Designing a minibinder for a mycobacterial single-stranded DNA-binding protein

How does a small helical protein hold on to a surface that is charged in one place and greasy in the next? The single-stranded DNA-binding protein from Mycobacteriales posed that problem, with arginines and lysines beside exposed hydrophobic groups on its strands, and acidic residues along its tail. All structures here were computed, and so was every verdict on whether binding rose, fell or held.

Target: MFETPITVVGRIVTDPRRRTVGDQDVVKFRMASNTRRRTDDGNWEPGDSLFVNVNCWGRLVTGVAASLKKGDAVIAVGNVHTNEYDDREGVRRSSLELRAVAVGPDLARYIAKLEKHGQSQAGPAGDADVAGPAAATDSEPEGEGLALSA

Starting design: HYGLSKSEMKKAKNIIYESMLSVQNMVEPYSEDEELINRLVEKVFEENRERFMEIVVDMVKNGDSSMDNPELQKFINEIVQLVIEEIKKAQ

Folding the sequences together gives this model.
């Protein structure tokens, strides 16, 4: 079965929260994508809502935790699956879980000033490790300390 | 590395950590102690490592990288119950 790619444009509705999973960090936040619909009177009213739980691994952890907060308009790209669970009261719940490959501010909403990873101060000259292609910033965990032993 | 290619190993790693996160999320209502939850989830996964790795390796060898895999979901639900029991003992 193939993973389901998705792109979600919306707003963060819970503050990004840093957690530890085994020997890896994850940053989690919930986001909502809301539509609007036109009424018969020509006015606008709220339409449907899509909620996803966004899980950020690897280099995304630092960037998301440092850059984004509840209320921010964001674009999240990744792979989605449904999680079903019983809540504390025994009620069956369902959520969309997005393993993020990329997350960014929605620049239709912001003017952004960017800081590269690892450059909180003026870095050494000749450090060519820019924040461009970010294969290590997807949701993929970088450690192998848990269930994979040689 | 269980006879996995580099690509298969990457997929297996994603499944492993997403499975652990899924268990954490499902047991979160049973404790506010995040460090305890992480320790107990890790402990229970390690205690069931052989079954888990058999499922994950079979998935990636058959080109299945989806968290919706039925054998994986059955395993995750069993682990959730075991972790809930451990949380109750610890509190």
């Amino acid at each position: 079965m193939f993973e389901t790619p998705i792109t979600v444009v919306g707003r963060i509705v819970t503050d990004p929260r840093r957690r530890t999973v085994g020997d890896q960090d994850v940053v989690k936040f919930r986001m909502a994508s809301n539509t609007r619909r036109r009424t018969d009177d020509g006015n606008w009213e709220p339409g449907d809502s899509l909620f996803v739980n966004v899980n950020c691994w690897g280099r995304l952890v630092t960037g998301v935790a440092a850059s984004l907060k509840k209320g921010d308009a964001v674009i999240a790209v990744g792979n989605v699956h449904t999680n079903e669970y019983d809540d504390r009261e025994g009620v069956r719940r369902s959520s969309l879980e997005l393993r993020a490959v990329a997350v960014g501010p929605d620049l239709a909403r912001y003017i952004a000033k960017l800081e590269k990873h690892g450059q909180s101060q003026a870095g050494p000259a000749g450090d060519a490790d820019v924040a461009g292609p970010a294969a290590a910033t997807d949701s993929e965990p970088e450690g192998e300390g848990l269930a994979l032993s040689a | 590395h269980y006879g996995l290619s580099k690509s298969e190993m990457k997929k297996a790693k994603n499944i492993i950590y997403e499975s652990m996160l899924s268990v954490q999320n499902m047991v979160e209502p049973y404790s506010e102690d995040e460090e305890l939850i992480n320790r107990l989830v890790e402990k229970v996964f390690e205690e069931n490592r052989e079954r888990f790795m058999e499922i994950v390796v079979d998935m990636v060898k058959n080109g299945d990288s989806s968290m919706d895999n039925p054998e994986l979901q059955k395993f995750i639900n069993e682990i959730v119950q075991l972790v809930i029991e451990e949380i109750k003992k610890a509190q």

Each mutant was built on the working design, the best so far, and compared with it. Edits always came in pairs, so neither could take sole credit or blame.

1. Q24->H + M26->Q. Binder Q24 hydrogen-bonded to target R19 and the T20 backbone and leaned on V21, while binder M26 lay against target Y85. The mutant came out behind in the prediction. Histidine kept the R19 bond but lost the backbone one, and glutamine offered Y85 a more polar neighbor. Either could have cost some grip.

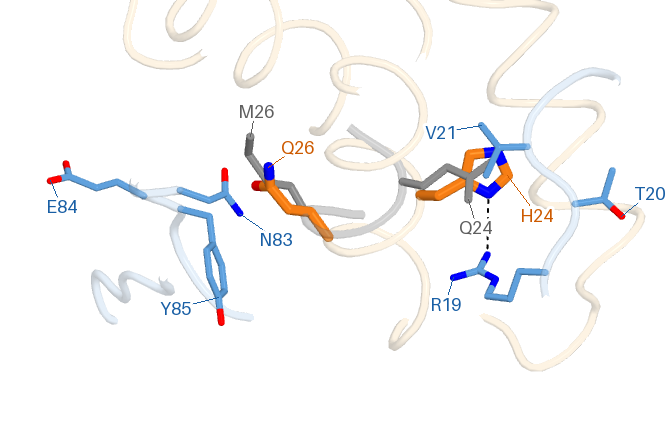
Q24->H + M26->Q near target R19, T20, V21 and Y85, with old side chains gray, new ones orange and target residues blue. In every panel, a dashed line is a polar contact in that particular model; the description keeps to bonds found in a majority of the models.

2. E34->K + R49->K. On the binder's second helix, E34 formed a salt bridge with target R17 and touched R19, and R49 rested on target A147. This was a far poorer predicted binder, with no reliable docking. Putting a positive charge beside two arginines seemed the likelier culprit, since the other edit conserved charge.

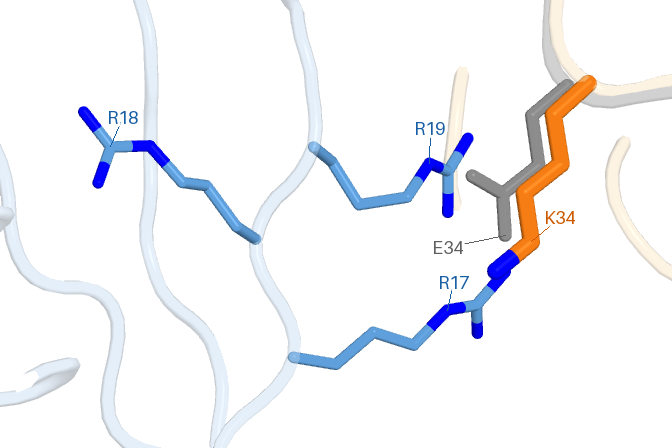
E34->K laid onto the earlier design's pose, beside target R17, R18 and R19.

3. K10->Y + E18->N. In the binder's first helix, K10 paired with target E140, while E18 hydrogen-bonded to target W57 and lay against R99. The mutant fell far behind in the prediction and could not be placed with confidence. Each edit removed a charge that had complemented its surroundings, which may explain the loss.

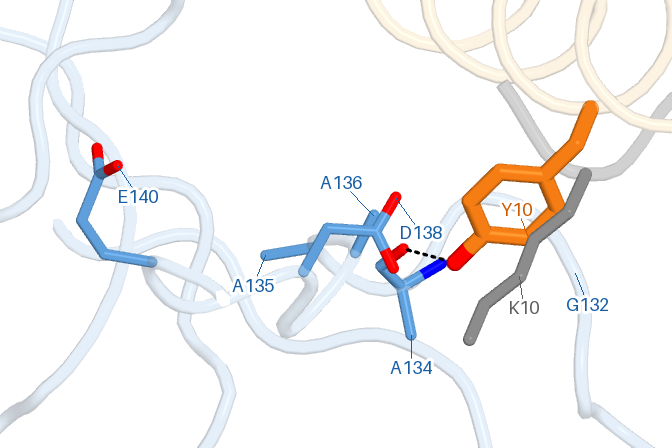
K10->Y with target A134, A135, A136, D138 and E140.

4. Q24->E + S66->T. Binder Q24 bridged target R19 and the T20 backbone, and the binder's loop residue S66 touched target M1. Modest as the edits looked, they made a much poorer predicted binder, with no trustworthy pose. Glutamate might have suited the arginine, but it cannot donate a hydrogen bond as glutamine does. Threonine's branching could also have disturbed the loop.

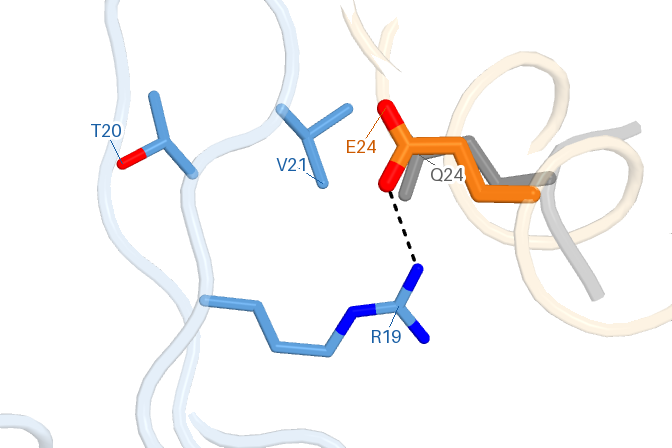
Q24->E beside target R19, T20 and V21.

5. K13->Q + L21->E. Binder K13 touched target E142 and bonded to the G143 backbone, while binder L21 nestled among target V21, V26, K28, N55 and W57. The pair came out far behind in the prediction. Q13 kept the backbone bond but left E142. E21 gained a salt bridge to K28 but let go of V26 and N55, and binder Q24 and N25 lost hydrogen bonds. A salt bridge was probably poor payment for burying charge in a partly greasy hollow.

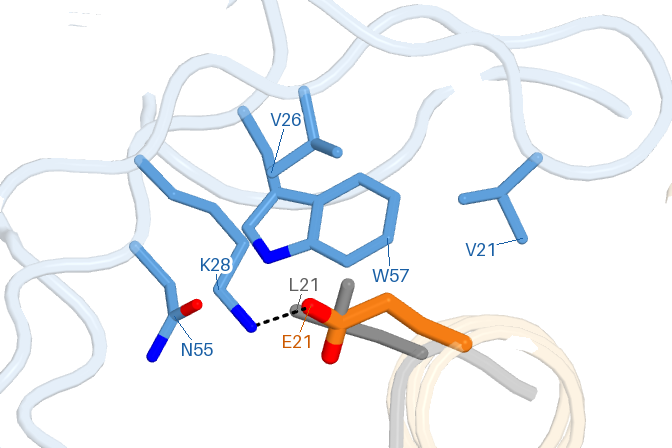
L21->E among target V21, V26, K28, N55 and W57.

6. Y17->E + N38->A. Binder Y17 contacted target Q24, W57 and P141 and hydrogen-bonded to D23 and the G143 backbone. Binder N38 lay along target T20 and V21, bonding to the G22 backbone. The result was a far poorer predicted binder with no dependable pose. Glutamate may have been repelled by nearby acids, and alanine's side chain could not make the G22 bond.

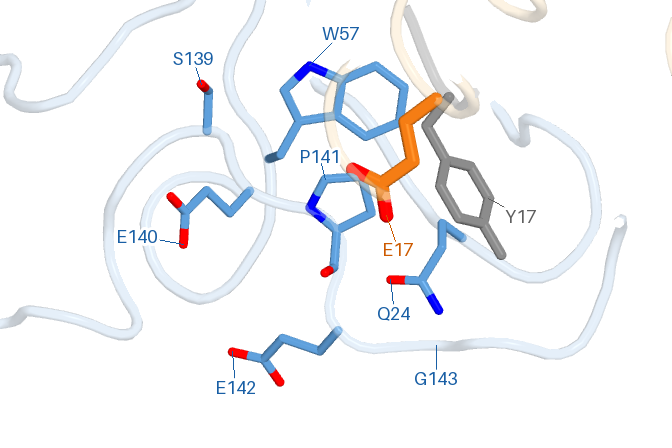
Y17->E laid onto the earlier design's pose, near target Q24, W57, P141 and G143.

7. N38->L + D68->W. Binder N38 held the target's T20 to G22 stretch, whereas D68, in a binder loop, only grazed target M1, H81 and T82. In the prediction this mutant landed far behind, its placement uncertain. Leucine lacked asparagine's hydrogen-bonding amide, and tryptophan may have been too bulky for the loop.

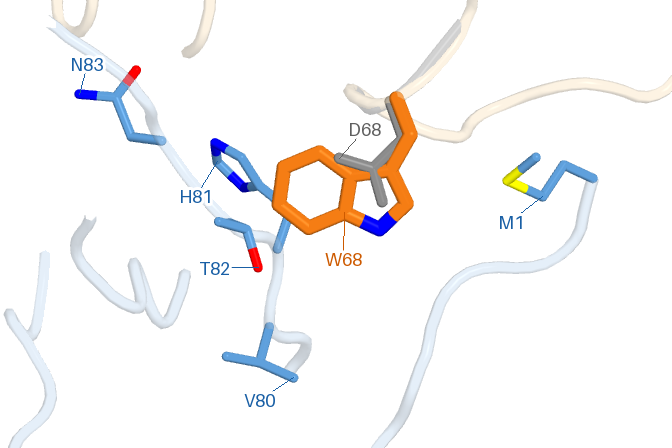
D68->W laid onto the earlier design's pose, near target M1, H81, T82 and N83.

8. E42->V + A90->L. Binder E42, in the second helix, brushed target G22, and A90, in the third, had no lasting target contact. The mutant came out ahead in the prediction and became the working design. V42 lightly touched target G22 and L146, L90 made no consistent contact, and binder Y2 left target L148. Valine may have suited L146 better than an acid did, but the contacts explained little.

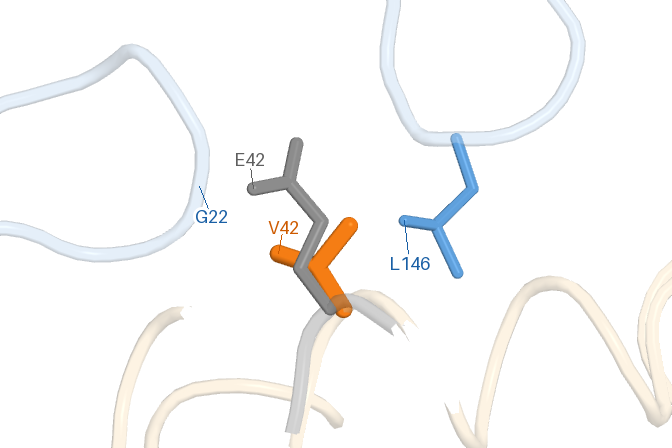
E42->V with target G22 and L146.

9. E18->L + M26->Y. Binder E18 sat against target W57 and R99, and M26 against target Y85. This was a much poorer predicted binder, for which no convincing pose emerged. As in mutant 3, the acid beside R99 was gone, hinting that its charge mattered, though a rigid tyrosine could also have crowded Y85.

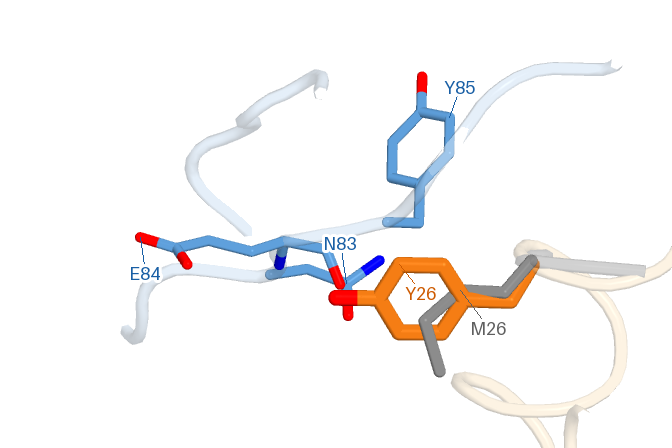
M26->Y laid onto the earlier design's pose, beside target N83, E84 and Y85.

10. Y17->R + N25->D. Binder Y17 spanned target D23, Q24, W57 and the tail, while binder N25 hydrogen-bonded to target K28. The mutant came out about level in the prediction and was not kept. The new arginine retained only W57, but D25 formed salt bridges with target R19 and K28, albeit close to the like charge of E97. Gains and losses may have cancelled.

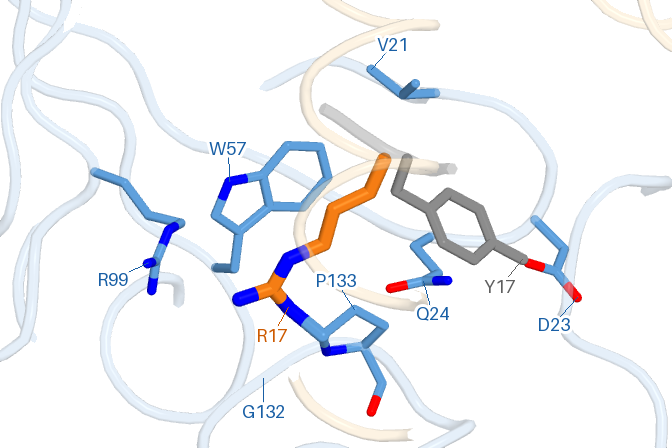
Y17->R near target V21, D23, Q24, W57 and R99.

11. I16->F + Y30->W. These residues of the binder's first helix just reached target L146 and R88, respectively. The mutant was a better predicted binder and took over as the working design. F16 settled against target G145 and L146, and W30 against D87 and R88, although binder M20 and F45 lost touch with L146. The larger rings plausibly closed gaps at the rim of the interface.

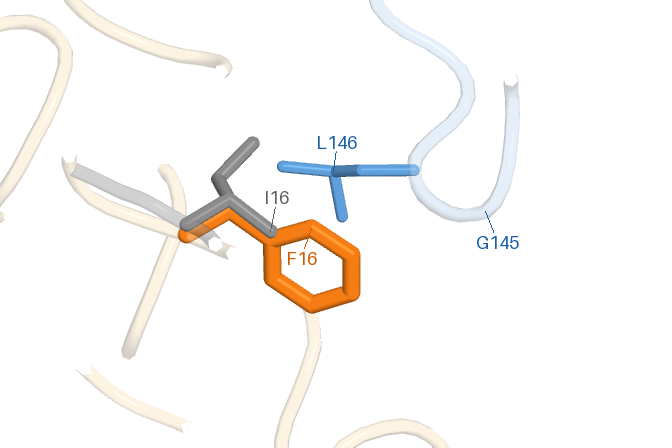
I16->F with target G145 and L146.

12. P29->S + V56->L. Binder P29, late in the first helix, skimmed target R88, and V56, in the second, had no regular target partner. This pair came out ahead in the prediction and was carried forward. S29 hydrogen-bonded to the R88 backbone, L56 still had no partner, and binder N14 lost a bond to target E140. The serine's new bond, or relief of proline's strain on the helix, could have helped.

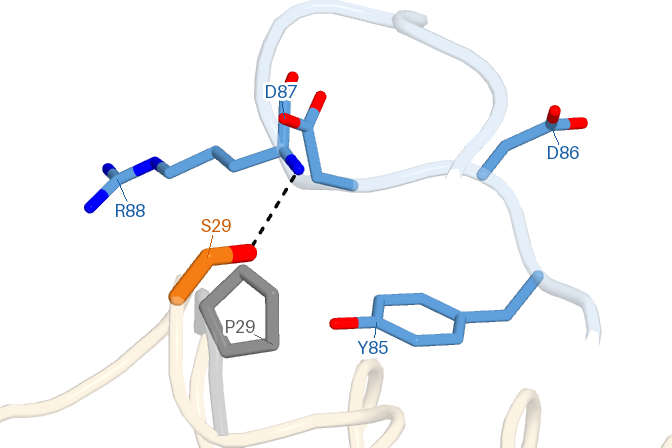
P29->S beside target Y85, D86, D87 and R88.

13. A12->G + N38->L. Binder A12 made glancing contact with target L148, and N38 lay on target T20 and V21, bonded to the G22 backbone. The mutant was a poorer predicted binder. L38 covered the same stretch without the bond, while binder E18 traded target W57 for a salt bridge to R99. All the mutants lacking N38 had trailed, suggesting that its amide mattered, though glycine may also have loosened the helix.

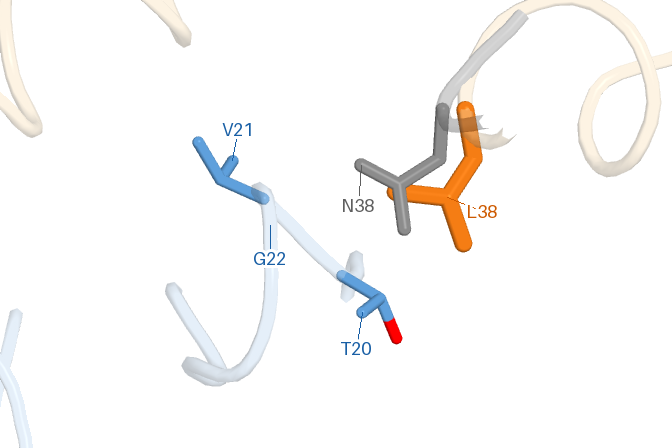
N38->L against target T20, V21 and G22.

14. Q24->W + G63->I. Binder Q24 touched target V21 and bonded to R19 and the T20 backbone, while the binder's loop residue G63 hardly met target M1. The prediction put this mutant behind. I63 reached target F2, but W24 merely rested on R19, and binder L21 lost target V21 and K28. The big ring probably sacrificed both hydrogen bonds and disturbed the neighboring packing.

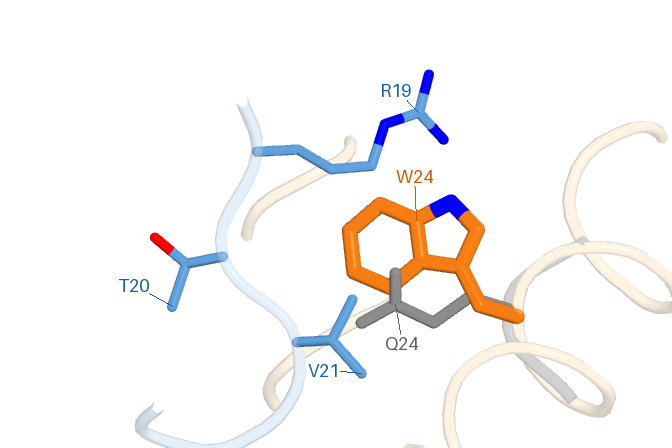
Q24->W beside target R19, T20 and V21.

15. A12->K + S65->K. Binder A12 grazed target L148, while S65 touched target E3 and made a backbone-to-backbone bond with M1. The mutant was about as good a predicted binder, and the working design stayed. K12 only brushed target A147 and L148, and K65 kept serine's contacts, perhaps because a backbone bond asks little of the side chain.

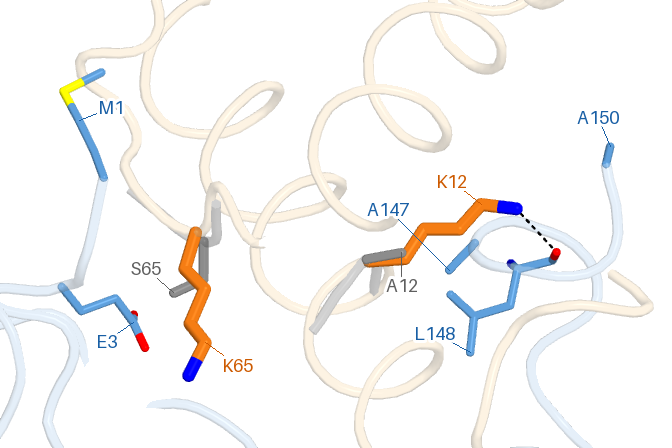
A12->K + S65->K with target M1, E3, A147, L148 and A150.

The best design overall was mutant 12, carrying E42->V + A90->L, I16->F + Y30->W and P29->S + V56->L. It was a far better predicted binder than the start, with a confidently modelled interface.

Final design: HYGLSKSEMKKAKNIFYESMLSVQNMVESWSEDEELINRLVVKVFEENRERFMEILVDMVKNGDSSMDNPELQKFINEIVQLVIEEIKKLQ

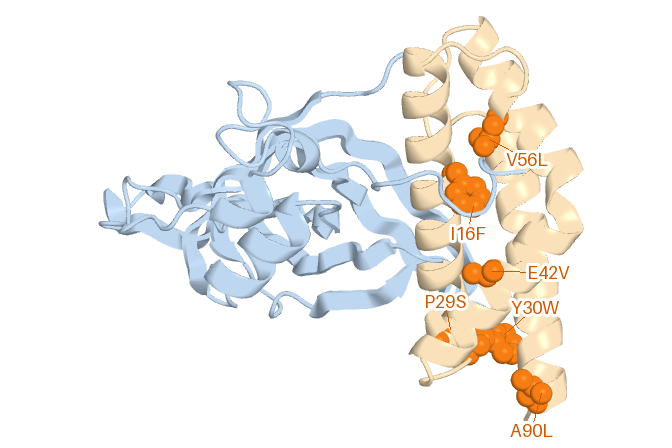
The final complex, with the target pale blue, the binder pale orange and side chains that differ from the start as orange spheres.

Within the limits of paired edits, the predictions favored keeping the binder's center and building out its rim. That meant leucine at 21 for the hollow beside target W57, glutamine at 24 and asparagine at 38 to bond the target backbone at T20 and G22, and acids at 18 and 34 facing target R99 and R17. Binder M26 against target Y85 and K10 near target E140 were also best left alone. Position 17 accepted tyrosine, or arginine when paired with D25.

At the rim, the predictions favored aromatics at binder positions 16 and 30, serine at 29 and valine at 42, facing target L146 and R88. They argued against acids at 17, 21 or 24, a positive charge at 34, and swapping the hydrogen-bonding amides at 24 and 38 for bulk or grease.